User: The target is a RidA family protein from unclassified Candidatus Rokubacteria. Its site combines a beta strand with neighboring helices and loops.

Target sequence: MSEPISHYTDVVRAGRLVFVSGCVAADKNGRVVGGNDATAQARHVHENLKACLAAAGATFADVCKVTVFLKNIADREKVNADDFLVEIEAIAVLPE

Starting minibinder: VSEPDGFLEATLVMENVSPEEAERVEAEVEKFLERGRREAERRGLRFGSDLTLLTLEEYRRRLQ

How do they fit together?

Reply: All structures and binding effects here are predictions from modelled interfaces, not measurements. Binder E9, T11, V13 and E15 form backbone hydrogen bonds along target C64 to N72. The binder's first helix lays V25, E28 and F32 against the target helix spanning A38 to H46. Each round mutates the best binder so far, called the reference.

User: What does V13I+N16T+F32L do?

Reply: Predicted affinity decreases sharply. In the reference, binder V13 pairs with the target strand and rests on target F69, N16 hydrogen-bonds to target N72, and F32 lies against target H46. The mutant cannot be placed reliably, so no single mutation can be blamed.

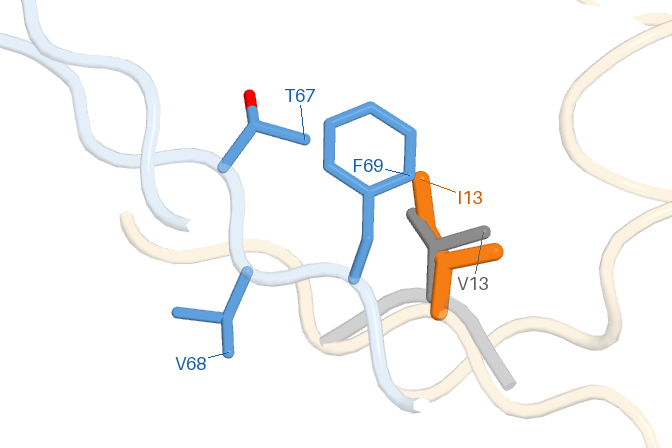
V13I near target T67, V68 and F69, with the old side chain gray, the new one orange and target residues blue. Throughout, dashed lines are the polar contacts of just the one model drawn; a bond that most other predictions lack is treated as absent in the text.

User: And A22S+E28K+E39R?

Reply: It is disfavored by the calculation. The binder shifts: S22 loses a faint contact with target L70, and R39 settles on target A61. K28 gives up glutamate's packing on target T39, A42 and R43 and its salt bridge to that arginine. Charge repulsion may contribute, though it is not isolated here.

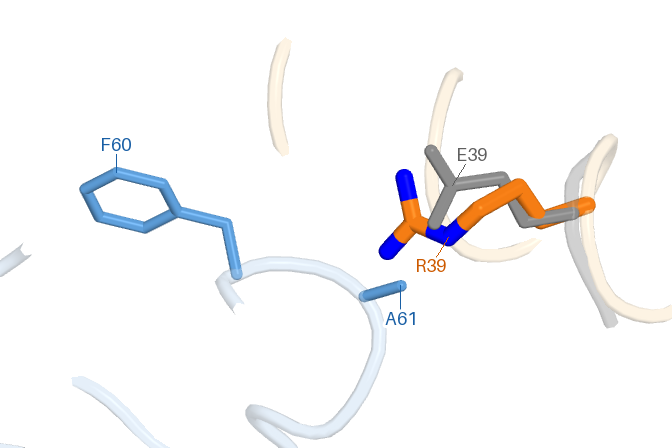
E39R near target F60 and A61, with the old binder overlaid on the new pose.

User: What about G6Q?

Reply: Predicted affinity increases greatly, making this the reference. Glycine has no stable target contact, while glutamine grazes target A61 and D62, and binder F47 leaves target A61. These contacts hardly explain the gain; replacing a flexible glycine may steady the binder's strand.

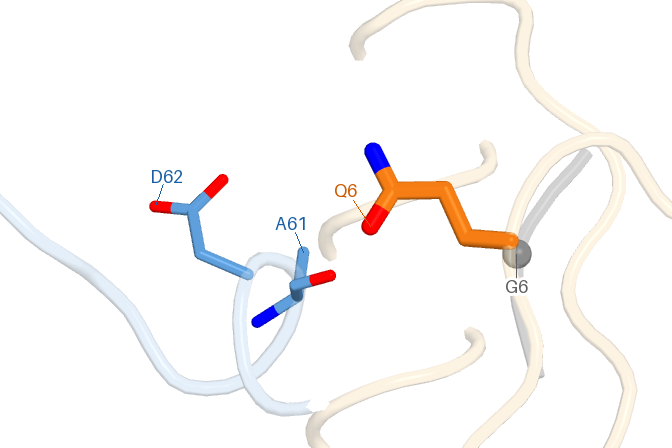
G6Q beside target A61 and D62.

User: How does V29E fare?

Reply: It is strongly disfavored by the calculation. Binder position 29 trades packing on target V68 for a hydrogen bond to target H46, and binder E28 loses target A42. In this sequence, the polar bond apparently fails to repay the lost packing.

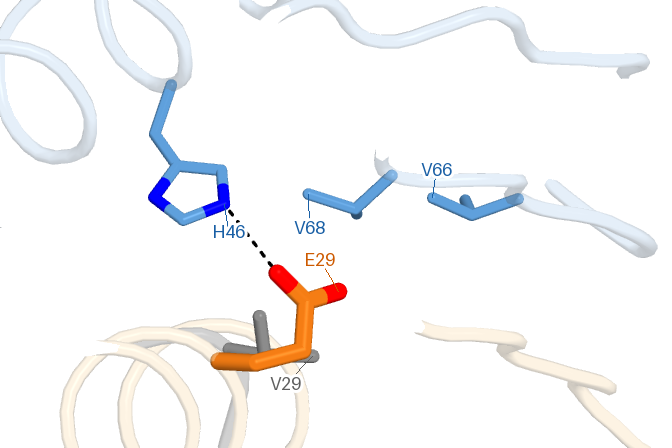
V29E with target H46, V66 and V68.

User: What happens with E28S?

Reply: It is predicted to impair binding. Serine only skims target A42 and H46, lacking glutamate's packing and salt bridge to target R43. Nearby contacts also rearrange, but together with E28K, this suggests that both reach and negative charge matter here.

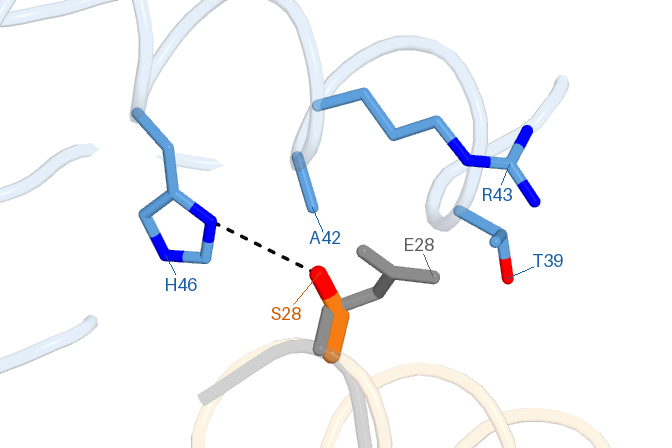
E28S facing target T39, A42, R43 and H46.

User: And E39L?

Reply: Predicted affinity is about the same, so E39 stays. Leucine still rests on target F60 but cannot make glutamate's hydrogen bonds to target T59 and the F60 and A61 backbone. A new bond from binder R43 to target T59 may compensate.

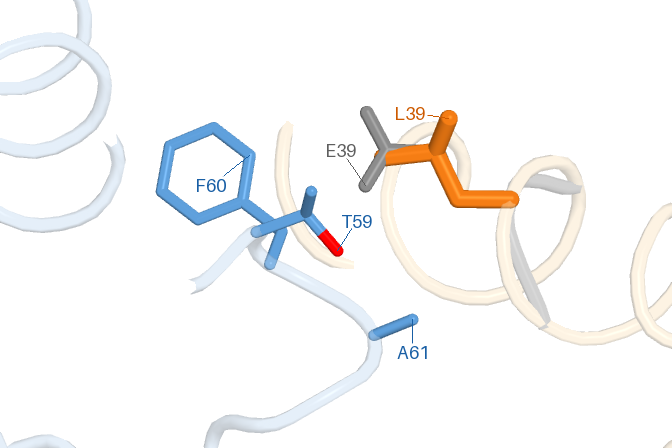
E39L beside target T59, F60 and A61.

User: What does R24K change?

Reply: The calculation has no clear preference, and R24 remains. Arginine lies against target T39, whereas lysine keeps the charge but only brushes it. Binder E9 also loses its salt bridge to target K65, at little apparent cost.

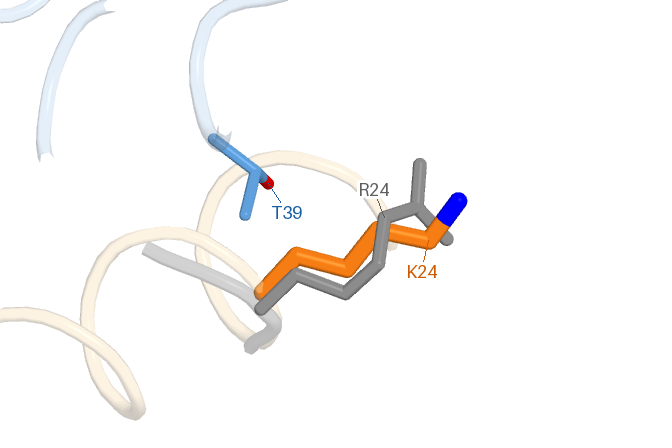
R24K next to target T39.

User: How about M14T+V29E+G36A?

Reply: Predicted affinity decreases steeply. In the reference, binder V29 sits on target V68, M14 grazes target L70, and G36 skims target F60 and A61. No dependable arrangement emerges for the mutant, so its contacts cannot explain the loss.

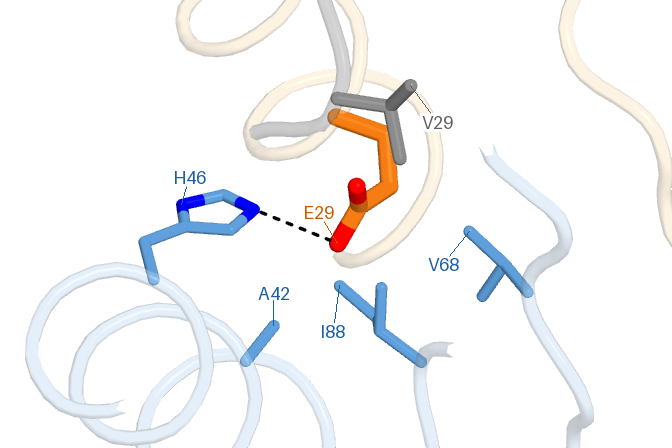
V29E among target A42, H46, V68 and I88.

User: And Y59I?

Reply: It is predicted to impair binding severely. Tyrosine reaches from the binder's second helix to target T67 and F69, while isoleucine makes no lasting contact. The shorter, branched side chain probably cannot span the gap that the aromatic ring fills.

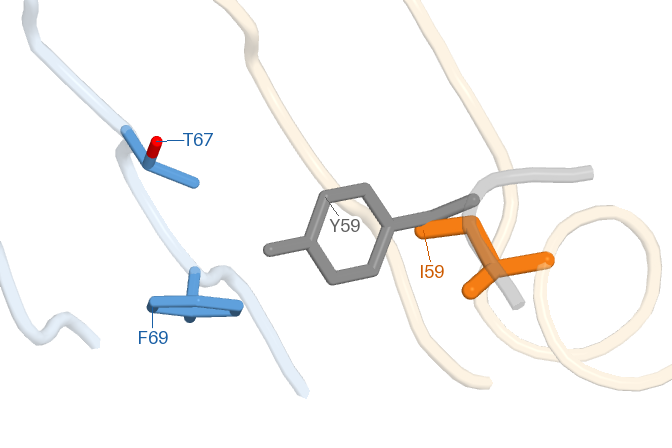
Y59I with target T67 and F69.

User: What comes of V1Q+S2E+G36A?

Reply: It is favored by the calculation, and all three mutations join the reference. Binder positions 1 and 2 have no stable target contact before or after. A36 packs against target F60, which glycine only grazed. Its methyl group may fill a gap and stabilize the helix, but its share of the gain is not isolated.

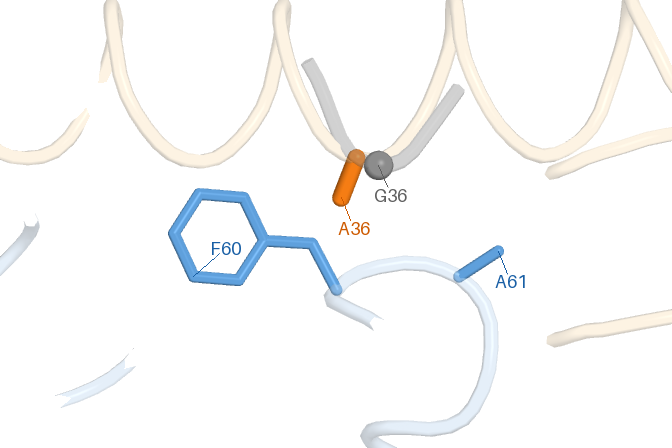
G36A beside target F60 and A61.

User: What about A10V+M14L+E21I?

Reply: Predicted affinity decreases markedly. Binder V10 and L14 turn faint contacts into packing on target V66 and L70, respectively. However, I21 loosens from target A38, binder L8 loses target V66, and binder V29 loses target V68. The new packing may displace more useful contacts.

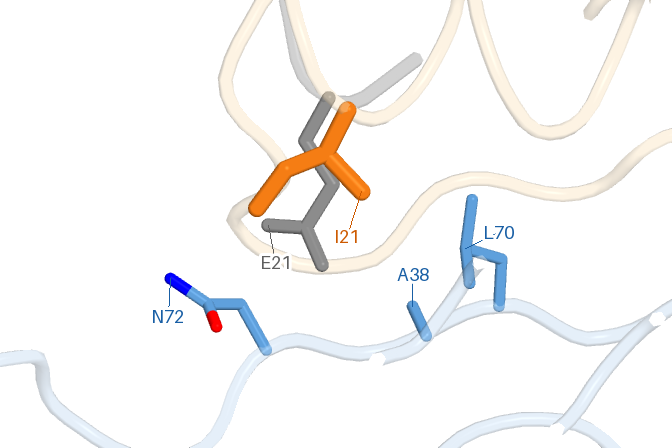
E21I near target A38, L70 and N72.

User: And L33I?

Reply: Predicted binding is essentially unchanged, and L33 stays. Neither side chain steadily engages the target, which fits a neutral exchange of similar hydrophobic residues.

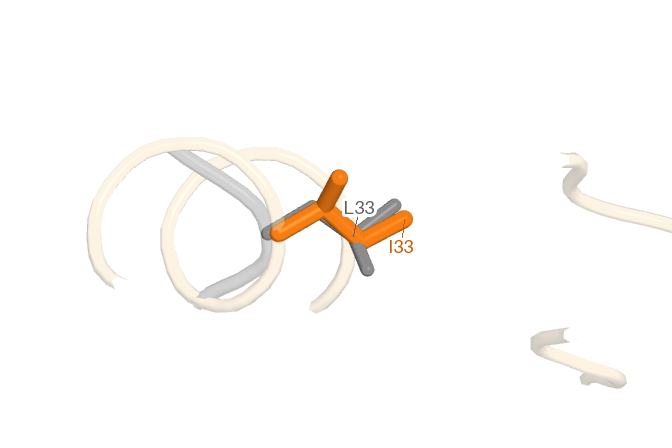
L33I, with no target residue near enough to draw.

User: How does L12F do?

Reply: The calculation strongly disfavors it. Phenylalanine meets target V68 as leucine does, but binder V29 loses that residue and binder E39 loses its bond to the target F60 backbone. Although binder M14 gains packing on target L70, the larger ring may crowd the binder's helix out of position.

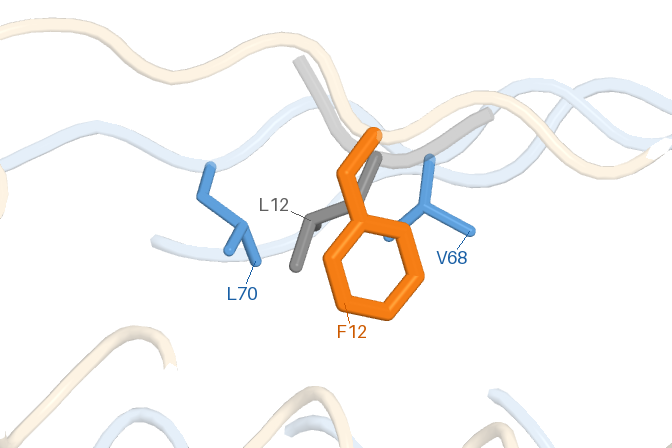
L12F with target V68 and L70.

User: What does E9L+V17Y+A36W do?

Reply: It is predicted to impair binding greatly. Binder L9 keeps the strand pairing but replaces the salt bridge to target K65 with packing. Y17 adds contact with target N72, and W36 with target V63. Meanwhile, binder V25 loses target A38, and binder E28 loses target T39 and A42, suggesting that the added bulk unseats the helix.

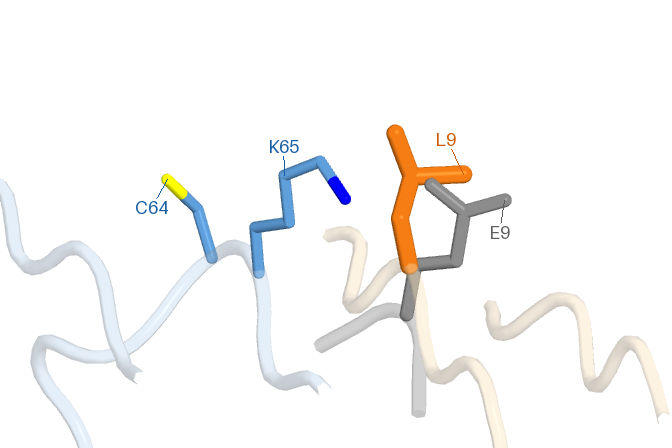
E9L beside target C64 and K65.

User: And E9F+E28Q+A36M?

Reply: Predicted affinity decreases sharply. Binder F9 retains its backbone bonds without the salt bridge to target K65, Q28 disengages from the target helix, and M36 only skims target F60 and A61. Lost charge pairing and looser packing could both contribute.

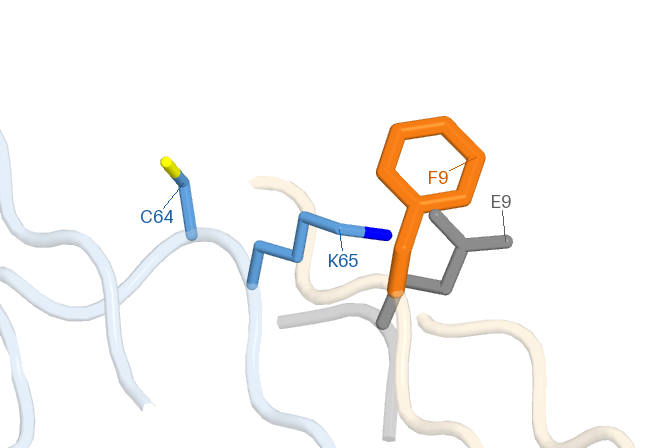
E9F beside target C64 and K65.

User: What about N16L+V17M+R24L?

Reply: It is heavily disfavored by the calculation. Binder M17 loses valine's packing on target L70 and K71, L16 grazes target I73 instead of N72, and L24 remains marginal at target T39. Binder E15 also loses its backbone bond to target N72, so the altered loop may fray the strand pairing.

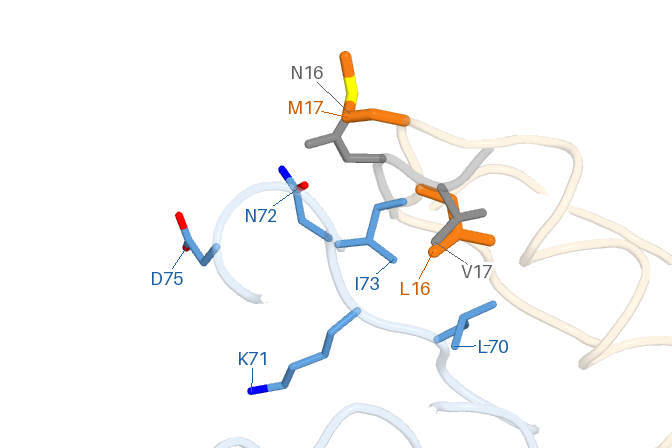
V17M and N16L near target L70, K71, N72, I73 and D75.

User: How does M14T+E23R+V29E fare?

Reply: It is predicted to improve binding and becomes the reference. Binder position 14 still grazes target L70, and position 23 still lacks a stable contact. E29 hydrogen-bonds to target H46 while keeping the packing on target V68 that V29E alone loses, which may explain the difference. Yet only V1Q, S2E and E23R separate this design from the strongly disfavored M14T+V29E+G36A variant. None steadily contacts the target, so their influence is presumably indirect.

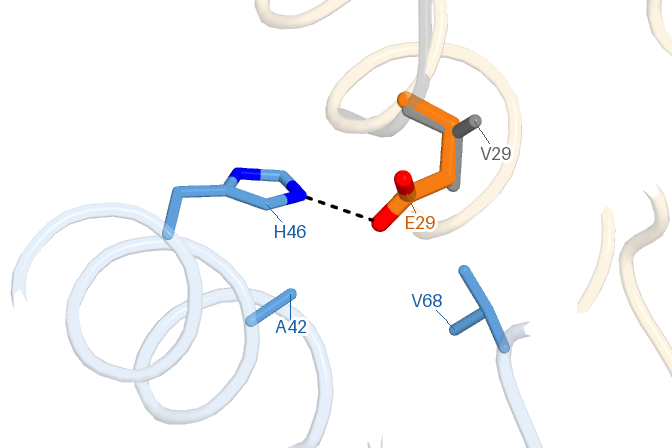
V29E with target A42, H46 and V68.

User: And E21Q?

Reply: Predicted affinity holds about level, so E21 stays. Both side chains rest on target A38, suggesting that this contact needs no charge. Binder E39 gains packing on target T59 without evident benefit.

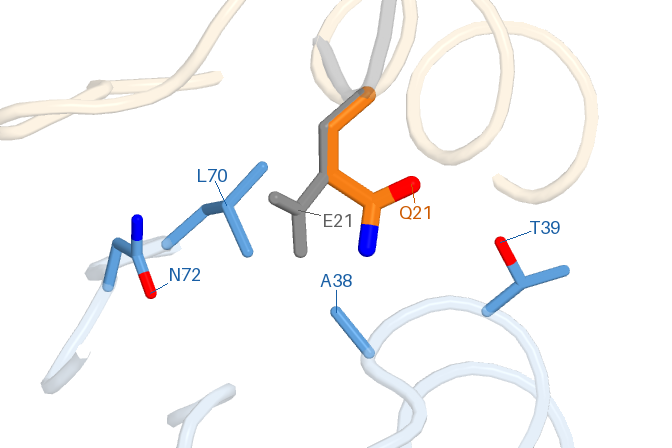
E21Q near target A38, T39, L70 and N72.

User: Which design is best overall?

Reply: It carries V1Q+S2E+G6Q+M14T+E23R+V29E+G36A. Its interface is modelled with confidence, and its predicted binding is far better than the start's.

Final sequence: QEEPDQFLEATLVTENVSPEEARRVEAEEEKFLERARREAERRGLRFGSDLTLLTLEEYRRRLQ

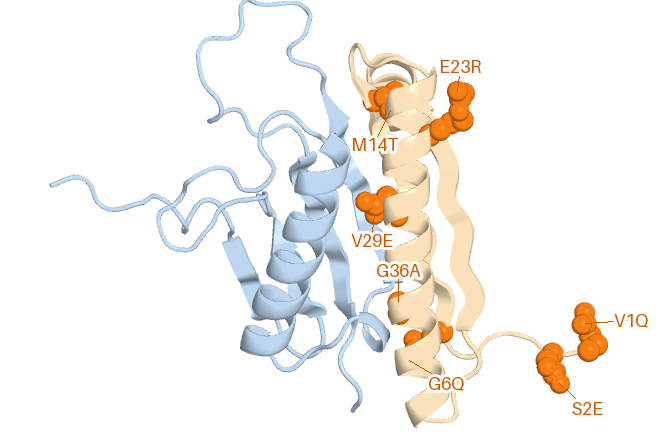
The whole final complex, with the target pale blue, the binder pale orange and side chains that differ from the start as orange spheres.

User: What does this target want from a binder?

Reply: The predictions favor a strand whose positions 9, 11, 13 and 15 pair with the backbone of target C64 to N72. Aliphatic side chains at binder L8, L12, V13 and V17 cover that stretch, and aromatic binder Y59 reaches target T67 and F69. Glutamine is preferred to glycine at binder position 6.

Along the binder's helix, they favor V25 against target A38 and L70, glutamate at 28 for target R43, and F32 against target H46, L49, F60 and V66. Alanine at 36 appears to suit target F60. Glutamate at 29 is favored only in a combination where it reaches target H46 and keeps target V68. Binder positions 21, 24, 33 and 39 tolerate the single substitutions tried.

The predictions argue against removing binder E28 or Y59, or enlarging L12. Combined mutations also caution against bulky residues at 17 and 36, and against gaining contacts at the expense of the strand pairing or the helix's seat on the target.